Biochemist: This site on a Bacillota N-acetyltransferase mixes greasy patches with charged side chains and exposed backbone. How does a minibinder cover the first without stranding the others away from water?

The target is: MTVAKDFNLTKESVPTNPAFIELDAIIKMREKGIEMYGIYLADKCVGFVAIEKANEEVYRLEKLAVLPGYRHHGYGKELIDFVFNRVSDLGGKVVSIAIINDSVILKQWYIENGFIESGRKVFEHLPFEVCFMEKKI

The starting binder is: MSEEELKKIFREGKLGPGPQIVFSSDEDYERFMNELFKGSPPVLEMYEKMKKAGASEEELDFFLDIMAFLPN

The predicted pose of the binder on its target:
């Protein structure tokens, strides 16, 4: 059972008009030098990924996502391959990610893309264990 | 490679029809992330609870990073 099922409660428990990510948070990401990329089908951004430098060798791959209606078209693969090339061009040697530990399908997807588990951690404010994975490039 | 060179390469992406990888604008990122989580109200509810409980902006961003992974 994935932690996602614990969050996917009935519609009756779902609040209307939930809070959204604000522009100020995005500006702070850019101020940190985080690179943000979208994959577009025409004018529509259908997938996203961010790259954050952790140190001279390690770069974090963050927020890799594809909109539900556009999945299973290889966009995730295109984005992650782009990240490997970009990190290599930046002089990085390792790409790291963090996922919900119990997300078996997602973990397998990253394993198929050359990642290996590097650690696990429970965070105070999170209701799930986090699995860290790394790929040497 | 400079930022300008990278932007040019990605705007000119794949030849022919199909998707292109480019720098995301702040507005596009905001729209994308809100659309991504619009169908997952429990994620947004937890985000607000963490915010009320005193989670930092970095902790909130990390939570969204973890919850955003739905590749392929």
């Amino acid at each position: 059972m994935t932690v996602a099922k614990d969050f996917n409660l009935t519609k009756e428990s779902v609040p209307t008009n939930p809070a959204f990510i604000e522009l100020d948070a995005i500006i702070k990401m850019r101020e940190k030098g985080i690179e943000m990329y979208g994959i577009y089908l025409a004018d529509k951004c259908v997938g996203f990924v961010a790259i954050e430098k952790a140190n001279e060798e390690v770069y974090r791959l963050e927020k890799l996502a594809v909109l539900p209606g556009y999945r299973h078209h290889g966009y995730g693969k295109e984005l992650i391959d782009f990240v490997f090339n970009r990190v290599s061009d930046l002089g990085g040697k390792v790409v790291s990610i963090a996922i919900i530990n119990d997300s078996v399908i997602l973990k397998q997807w990253y394993i198929e893309n050359g990642f290996i588990e590097s650690g696990r951690k429970v965070f105070e404010h999170l209701p799930f264990e986090v699995c860290f994975m790394e790929k040497k490039i | 490679m400079s930022e300008e060179e990278l932007k040019k390469i990605f705007r000119e992406g794949k030849l022919g029809p199909g998707p292109q990888i480019v720098f995301s604008s702040d507005e596009d990122y905001e729209r994308f992330m809100n659309e991504l989580f619009k169908g997952s109200p429990p994620v947004l509810e937890m985000y607000e609870k963490m915010k009320k409980a005193g989670a930092s902006e970095e902790e909130l961003d990390f939570f969204l990073d973890i919850m955003a992974f739905l590749p392929n």

Structural biologist: We can follow that step by step, comparing each set of binder swaps with the parent sequence, the best design so far. All structures and outcomes are computed, not measured.

Biochemist: With S25->E, E35->K, L36->F and F69->Y, would you call the binder stronger or weaker?

Structural biologist: Weaker, by prediction, with no reliable pose. In the parent, the binder's E35 forms a salt bridge with target K44, and its L36 rests on target A65 and L67. Lysine could turn that attraction into repulsion, but any of the swaps may be responsible.

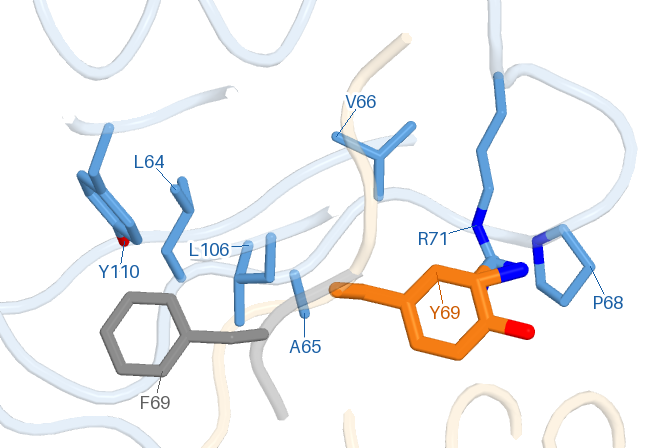
F69->Y near target L64, A65 and R71, with the old side chain gray, the new one orange and target residues blue. The close-ups each come from a single predicted structure, whose polar contacts are dashed; the text follows the consensus of the predictions, so the two can differ.

Biochemist: Tell me plainly whether D65->N, in the fourth helix, helps or harms.

Structural biologist: It helps predicted binding. The aspartate sits close to another acid, target E62. Asparagine keeps the shape and the packing on target E62 and K63, hydrogen-bonds to K63, and probably relieves the repulsion. This becomes the parent sequence.

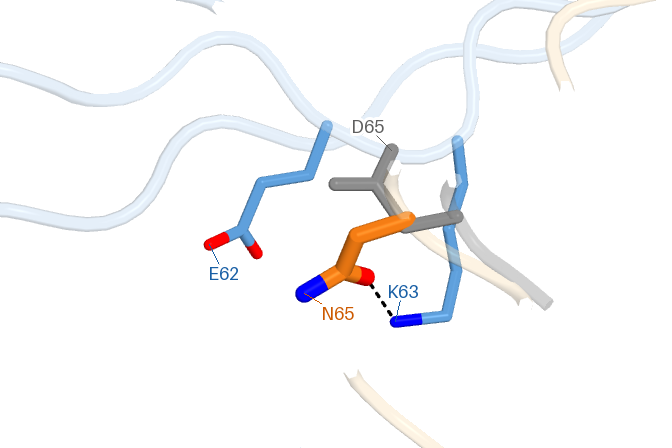
D65->N beside target E62 and K63.

Biochemist: Say we engineered F69->Q into the final loop. Gain, loss or no real change?

Structural biologist: No real change is predicted. The phenylalanine lies against target R71, while glutamine moves to target K63 and hydrogen-bonds to Y110 and the A98 backbone. The new bonds may only offset the lost packing and the cost of shedding water. The parent stays.

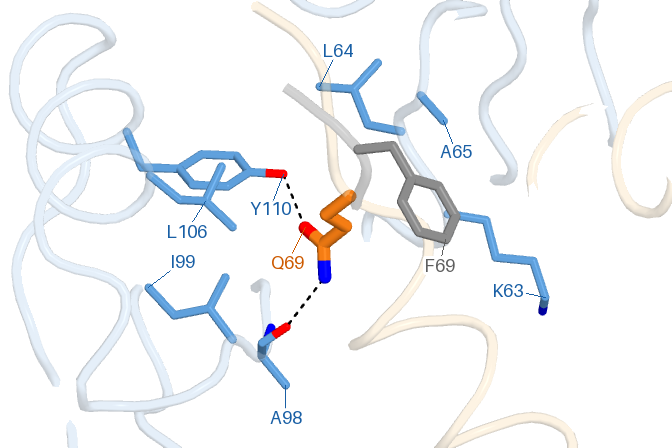
F69->Q among target K63, A98 and Y110.

Biochemist: Would you expect P17->V, F32->W, E35->S and F37->Y to destabilise the complex?

Structural biologist: Yes, severely, and no trustworthy pose emerges. Binder F32, in the second helix, fits against target C45 through F48, A65 and L67, where tryptophan may be too large. Serine also cannot replace the salt bridge to target K44, so the blame is unresolved.

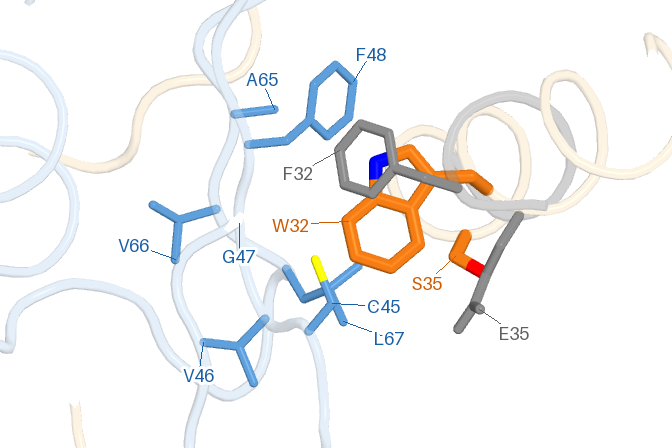
F32->W and E35->S by target C45 through F48, A65 and L67.

Biochemist: Does F23->L, on the binder's strand, make it stronger or weaker?

Structural biologist: Weaker, in the model. Phenylalanine touches both R30 and Y37 of the target, and leucine keeps only Y37. A broad, flat ring probably covers this surface better than a branched chain.

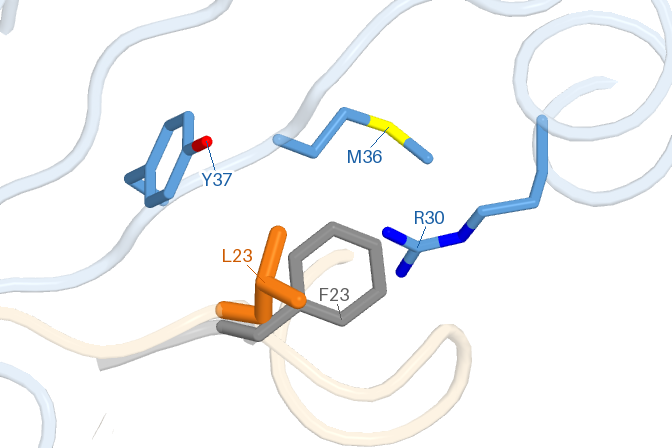
F23->L next to target R30, M36 and Y37.

Biochemist: Do I9->M, Y29->K, E30->D and P71->Y help or harm?

Structural biologist: They harm predicted binding badly, leaving the pose uncertain. Binder Y29 normally covers target I26 and F48, and binder P71 nestles against target L64, L106 and W109. A charge at the former or a bulky ring at the latter could spoil that nonpolar fit.

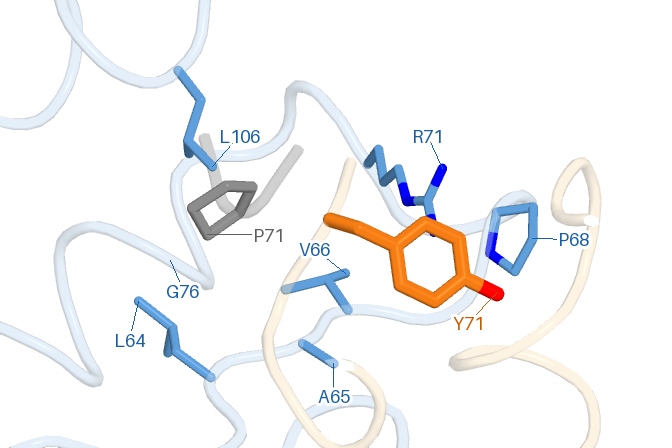
P71->Y near target L64, G76 and L106, with the variant laid onto the earlier design's pose.

Biochemist: Gain, loss or no real change from Y29->F with E35->N?

Structural biologist: A predicted loss. The new ring still covers target I26 and F48 and adds M36, but asparagine gives up both the salt bridge to target K44 and the contact with L67. That makes E35->N the likelier cause, though it is not isolated.

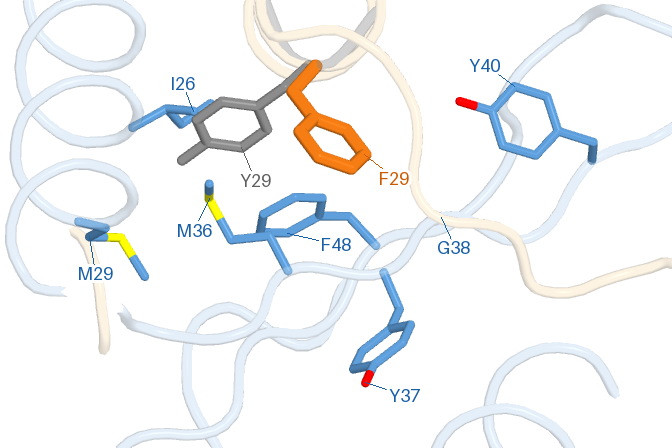
Y29->F against target I26, M36 and F48.

Biochemist: Would E45->M, M46->L, E59->F and L70->K destabilise the complex?

Structural biologist: Yes, it is likely destabilised. Binder M45 and L46 touch the target's N-terminal stretch, and K70 bonds through its backbone to target V66. But position 46 leaves target P127, and position 59 loses its hydrogen bond to target H125. New contacts need not repay those given up.

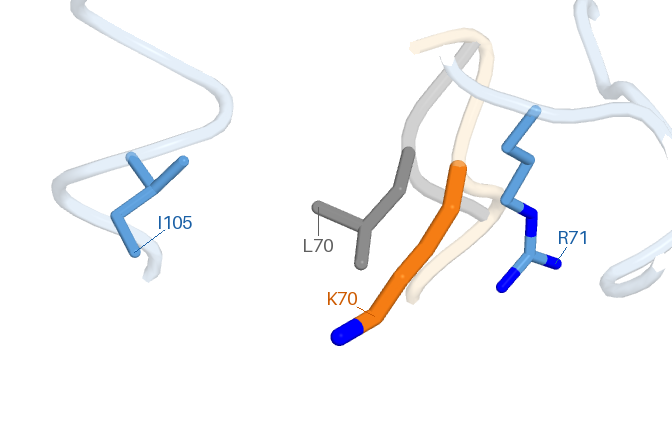
L70->K near target R71 and I105.

Biochemist: Stronger or weaker with S24->A, F37->Y, L44->H and L70->K?

Structural biologist: Predicted to be stronger. Binder A24 keeps its backbone bonds and adds packing on target M36 and F48. Binder H44 trades target F20 for P18, I21 and a hydrogen bond to E22. The binder's K70 again pairs with the target's V66 backbone, while its Y37 only grazes target E22. No single swap can claim the gain, and all four enter the parent sequence.

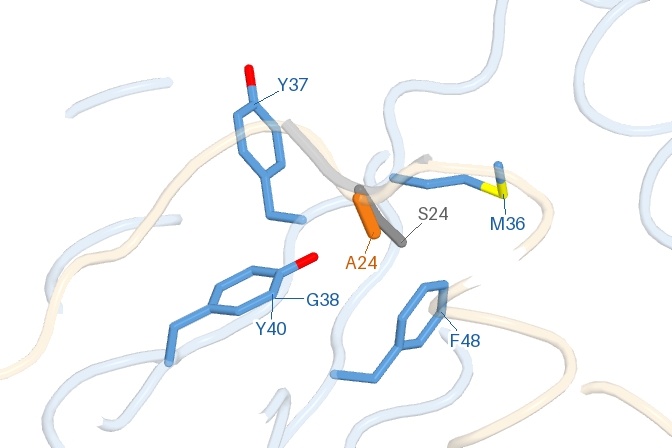
S24->A by target M36, Y37 and F48.

Biochemist: Does F32->H by itself help or harm?

Structural biologist: It does great harm to predicted binding, and the binder shifts. Histidine retains target G47, F48 and L67 but loses C45, V46 and A65. This patch seems to need a fully nonpolar ring, and histidine is smaller and more polar.

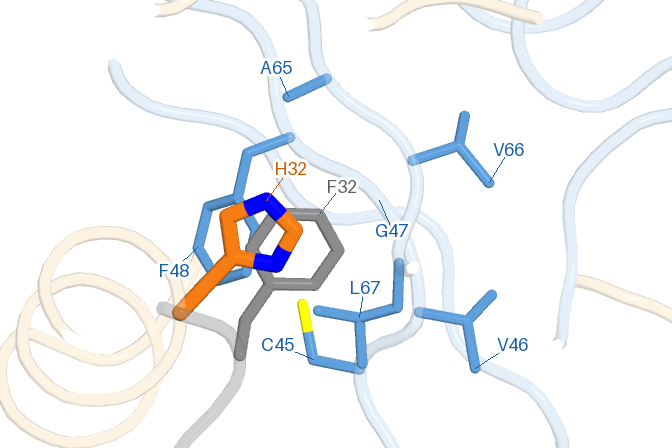
F32->H against target C45 through F48, A65 and L67.

Biochemist: Say we engineered in R11->F together with F69->Q. Gain, loss or no real change?

Structural biologist: A large predicted gain, and both are carried forward. Position 69 goes from leaning on target K63 and A65 to keeping K63 and bonding with Y110 and the A98 backbone. Position 11, in the first helix, has no lasting target contact either way. F69->Q was neutral in an earlier parent, so the new background or an indirect effect of R11->F may matter. The contacts cannot say which.

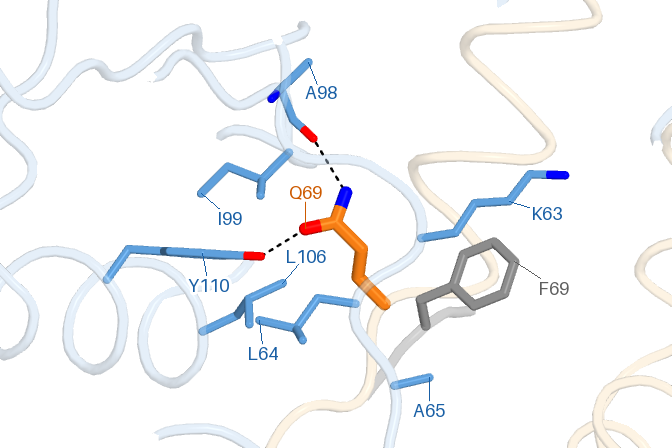
F69->Q with target K63, A65, A98 and Y110.

Biochemist: Would you expect A55->P and E57->Y to destabilise the complex?

Structural biologist: Yes, very much so in the model. Proline loses the alanine's contact with target H125. Tyrosine escapes the nearby negative charge of target D24 and lies on A25 and K28, but forfeits the salt bridge to K28. Either loss could matter, as could a stiffened binder loop.

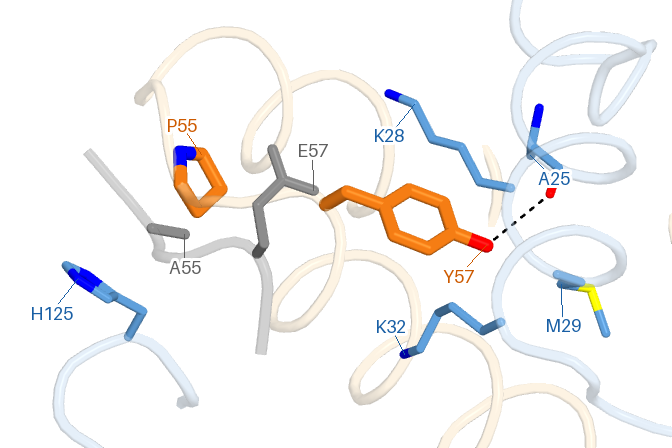
E57->Y and A55->P near target A25, K28 and H125.

Biochemist: How would you call Q20->E, F32->L, Y37->I and E59->L, stronger or weaker?

Structural biologist: Much weaker, by prediction. Binder E20 keeps its backbone pairing with target Y40, and binder I37 picks up target F20. However, leucine at 32 no longer reaches target A65, and leucine at 59 loses the hydrogen bonds to target E124 and H125. Those losses are plausible causes.

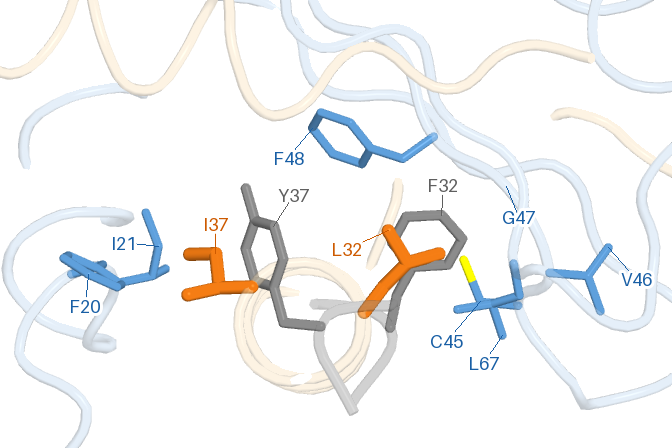
F32->L and Y37->I near target F20, F48 and L67.

Biochemist: Plainly, does D28->L in the second helix help or harm?

Structural biologist: It harms predicted binding. Leucine still touches target Y40 and adds C45, but cannot make the aspartate's hydrogen bond to Y40. A polar partner appears to be worth more here than extra greasy surface.

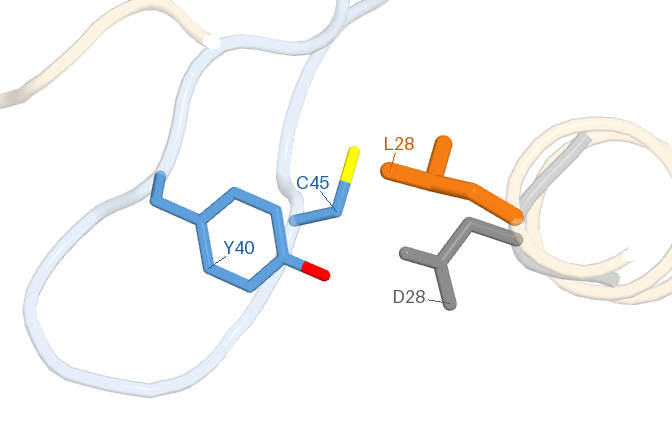
D28->L beside target Y40 and C45.

Biochemist: Gain, loss or no real change with I21->L, E35->Q, A53->E and A68->S?

Structural biologist: A large predicted loss. Binder I21 sits against target Y37, I39, E78, L79 and F82. In the variant it leaves that cluster, the pose moves, and the backbone bonds to target G38 and Y40 break. Isoleucine's beta-branching may suit the strand better, though the salt bridge to target K44 disappears too. Positions 53 and 68 keep their contacts.

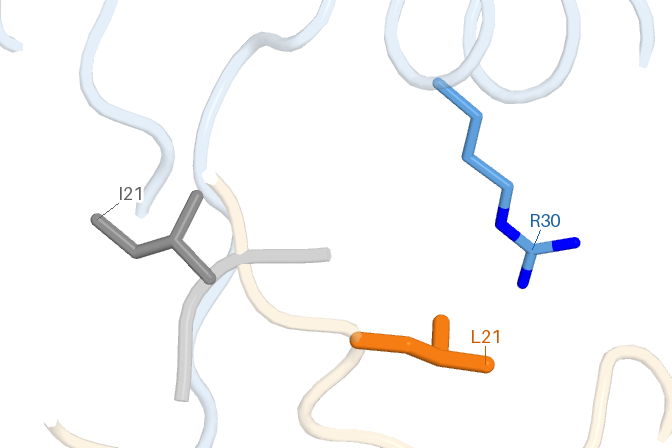
I21->L with target R30, the old binder laid onto the new pose.

Biochemist: Would Q20->G with E59->V destabilise the complex?

Structural biologist: Yes, it is likely destabilised by a wide margin. Glycine preserves the backbone bond to target Y40, although its flexibility may loosen the strand. Valine touches only target L126, abandoning the glutamate's packing on F123 and its bonds to E124 and H125. Both could contribute.

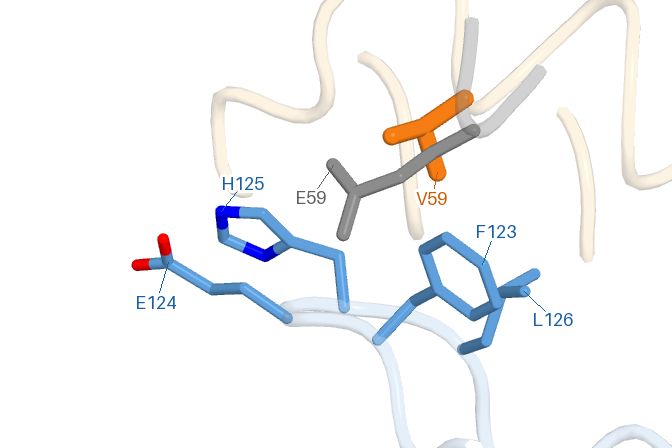
E59->V by target F123, E124, H125 and L126.

Biochemist: Stronger or weaker with I21->A and Y37->F?

Structural biologist: Far weaker, as modelled. Alanine reaches only F82 of the target cluster, and the neighbouring backbone bond to target Y40 goes. Binder position 37 had little contact to lose, so the underfilled pocket is the more probable reason.

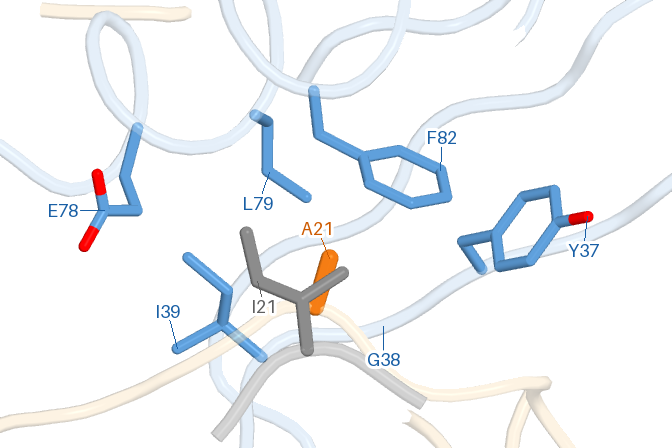
I21->A facing target Y37, I39, L79 and F82.

Biochemist: Do I21->E, E30->D, A55->V and A68->I help or harm?

Structural biologist: They harm predicted binding greatly, and the pose changes. Glutamate at 21 finds no stable contact, plausibly because a mostly nonpolar pocket bordered by target E78 disfavors an acid. The shorter aspartate at 30 also slips off target I26, while positions 55 and 68 keep their partners.

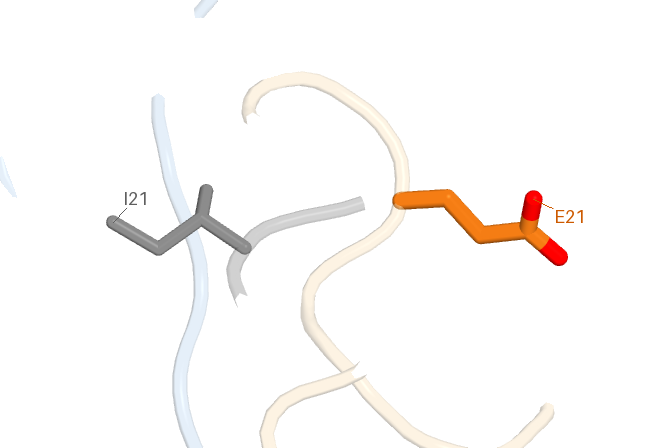
I21->E with the old binder laid onto the new pose, where no target residue is close enough to be drawn.

Biochemist: Which design comes out best?

Structural biologist: The one carrying R11->F, S24->A, F37->Y, L44->H, D65->N, F69->Q and L70->K. It is predicted to bind far better than the start, with a confidently modelled interface.

Its sequence is: MSEEELKKIFFEGKLGPGPQIVFASDEDYERFMNELYKGSPPVHEMYEKMKKAGASEEELDFFLNIMAQKPN

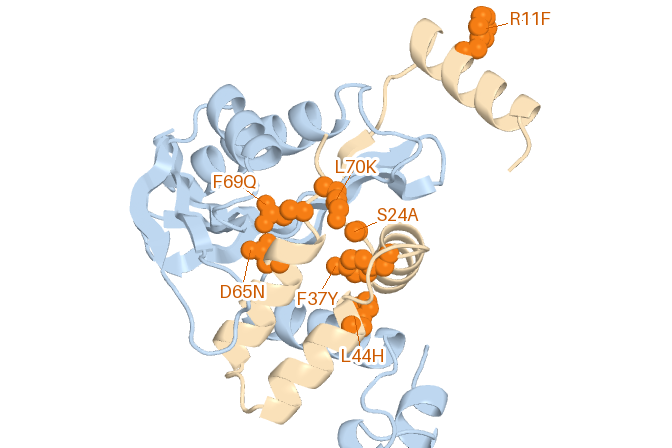
The final complex, with the target pale blue, the binder pale orange and side chains that differ from the start as orange spheres.

Biochemist: So what does this target want from a binder?

Structural biologist: The predictions favor a strand whose backbone pairs with target M36, G38 and Y40, supported by hydrophobic side chains that fit closely. Those are the binder's I21 in the pocket by target I39, L79 and F82, its F23 on target Y37, and its F32 between target F48 and L67. Binder F62, F63, I66 and P71 cover further nonpolar surface, though none was varied alone.

Around these, the predictions favor matched polar groups: binder D28 for target Y40, and neutral N65 beside target E62. With less certainty, since the swaps came in groups, they favor binder glutamates at 35, 57 and 59 for target K44, K28 and H125, plus H44 for target E22 and Q69 for target Y110. They argue against putting an acid at binder position 65, shrinking the hydrophobic anchors or making them polar, and trading a well-placed hydrogen bond or salt bridge for more grease.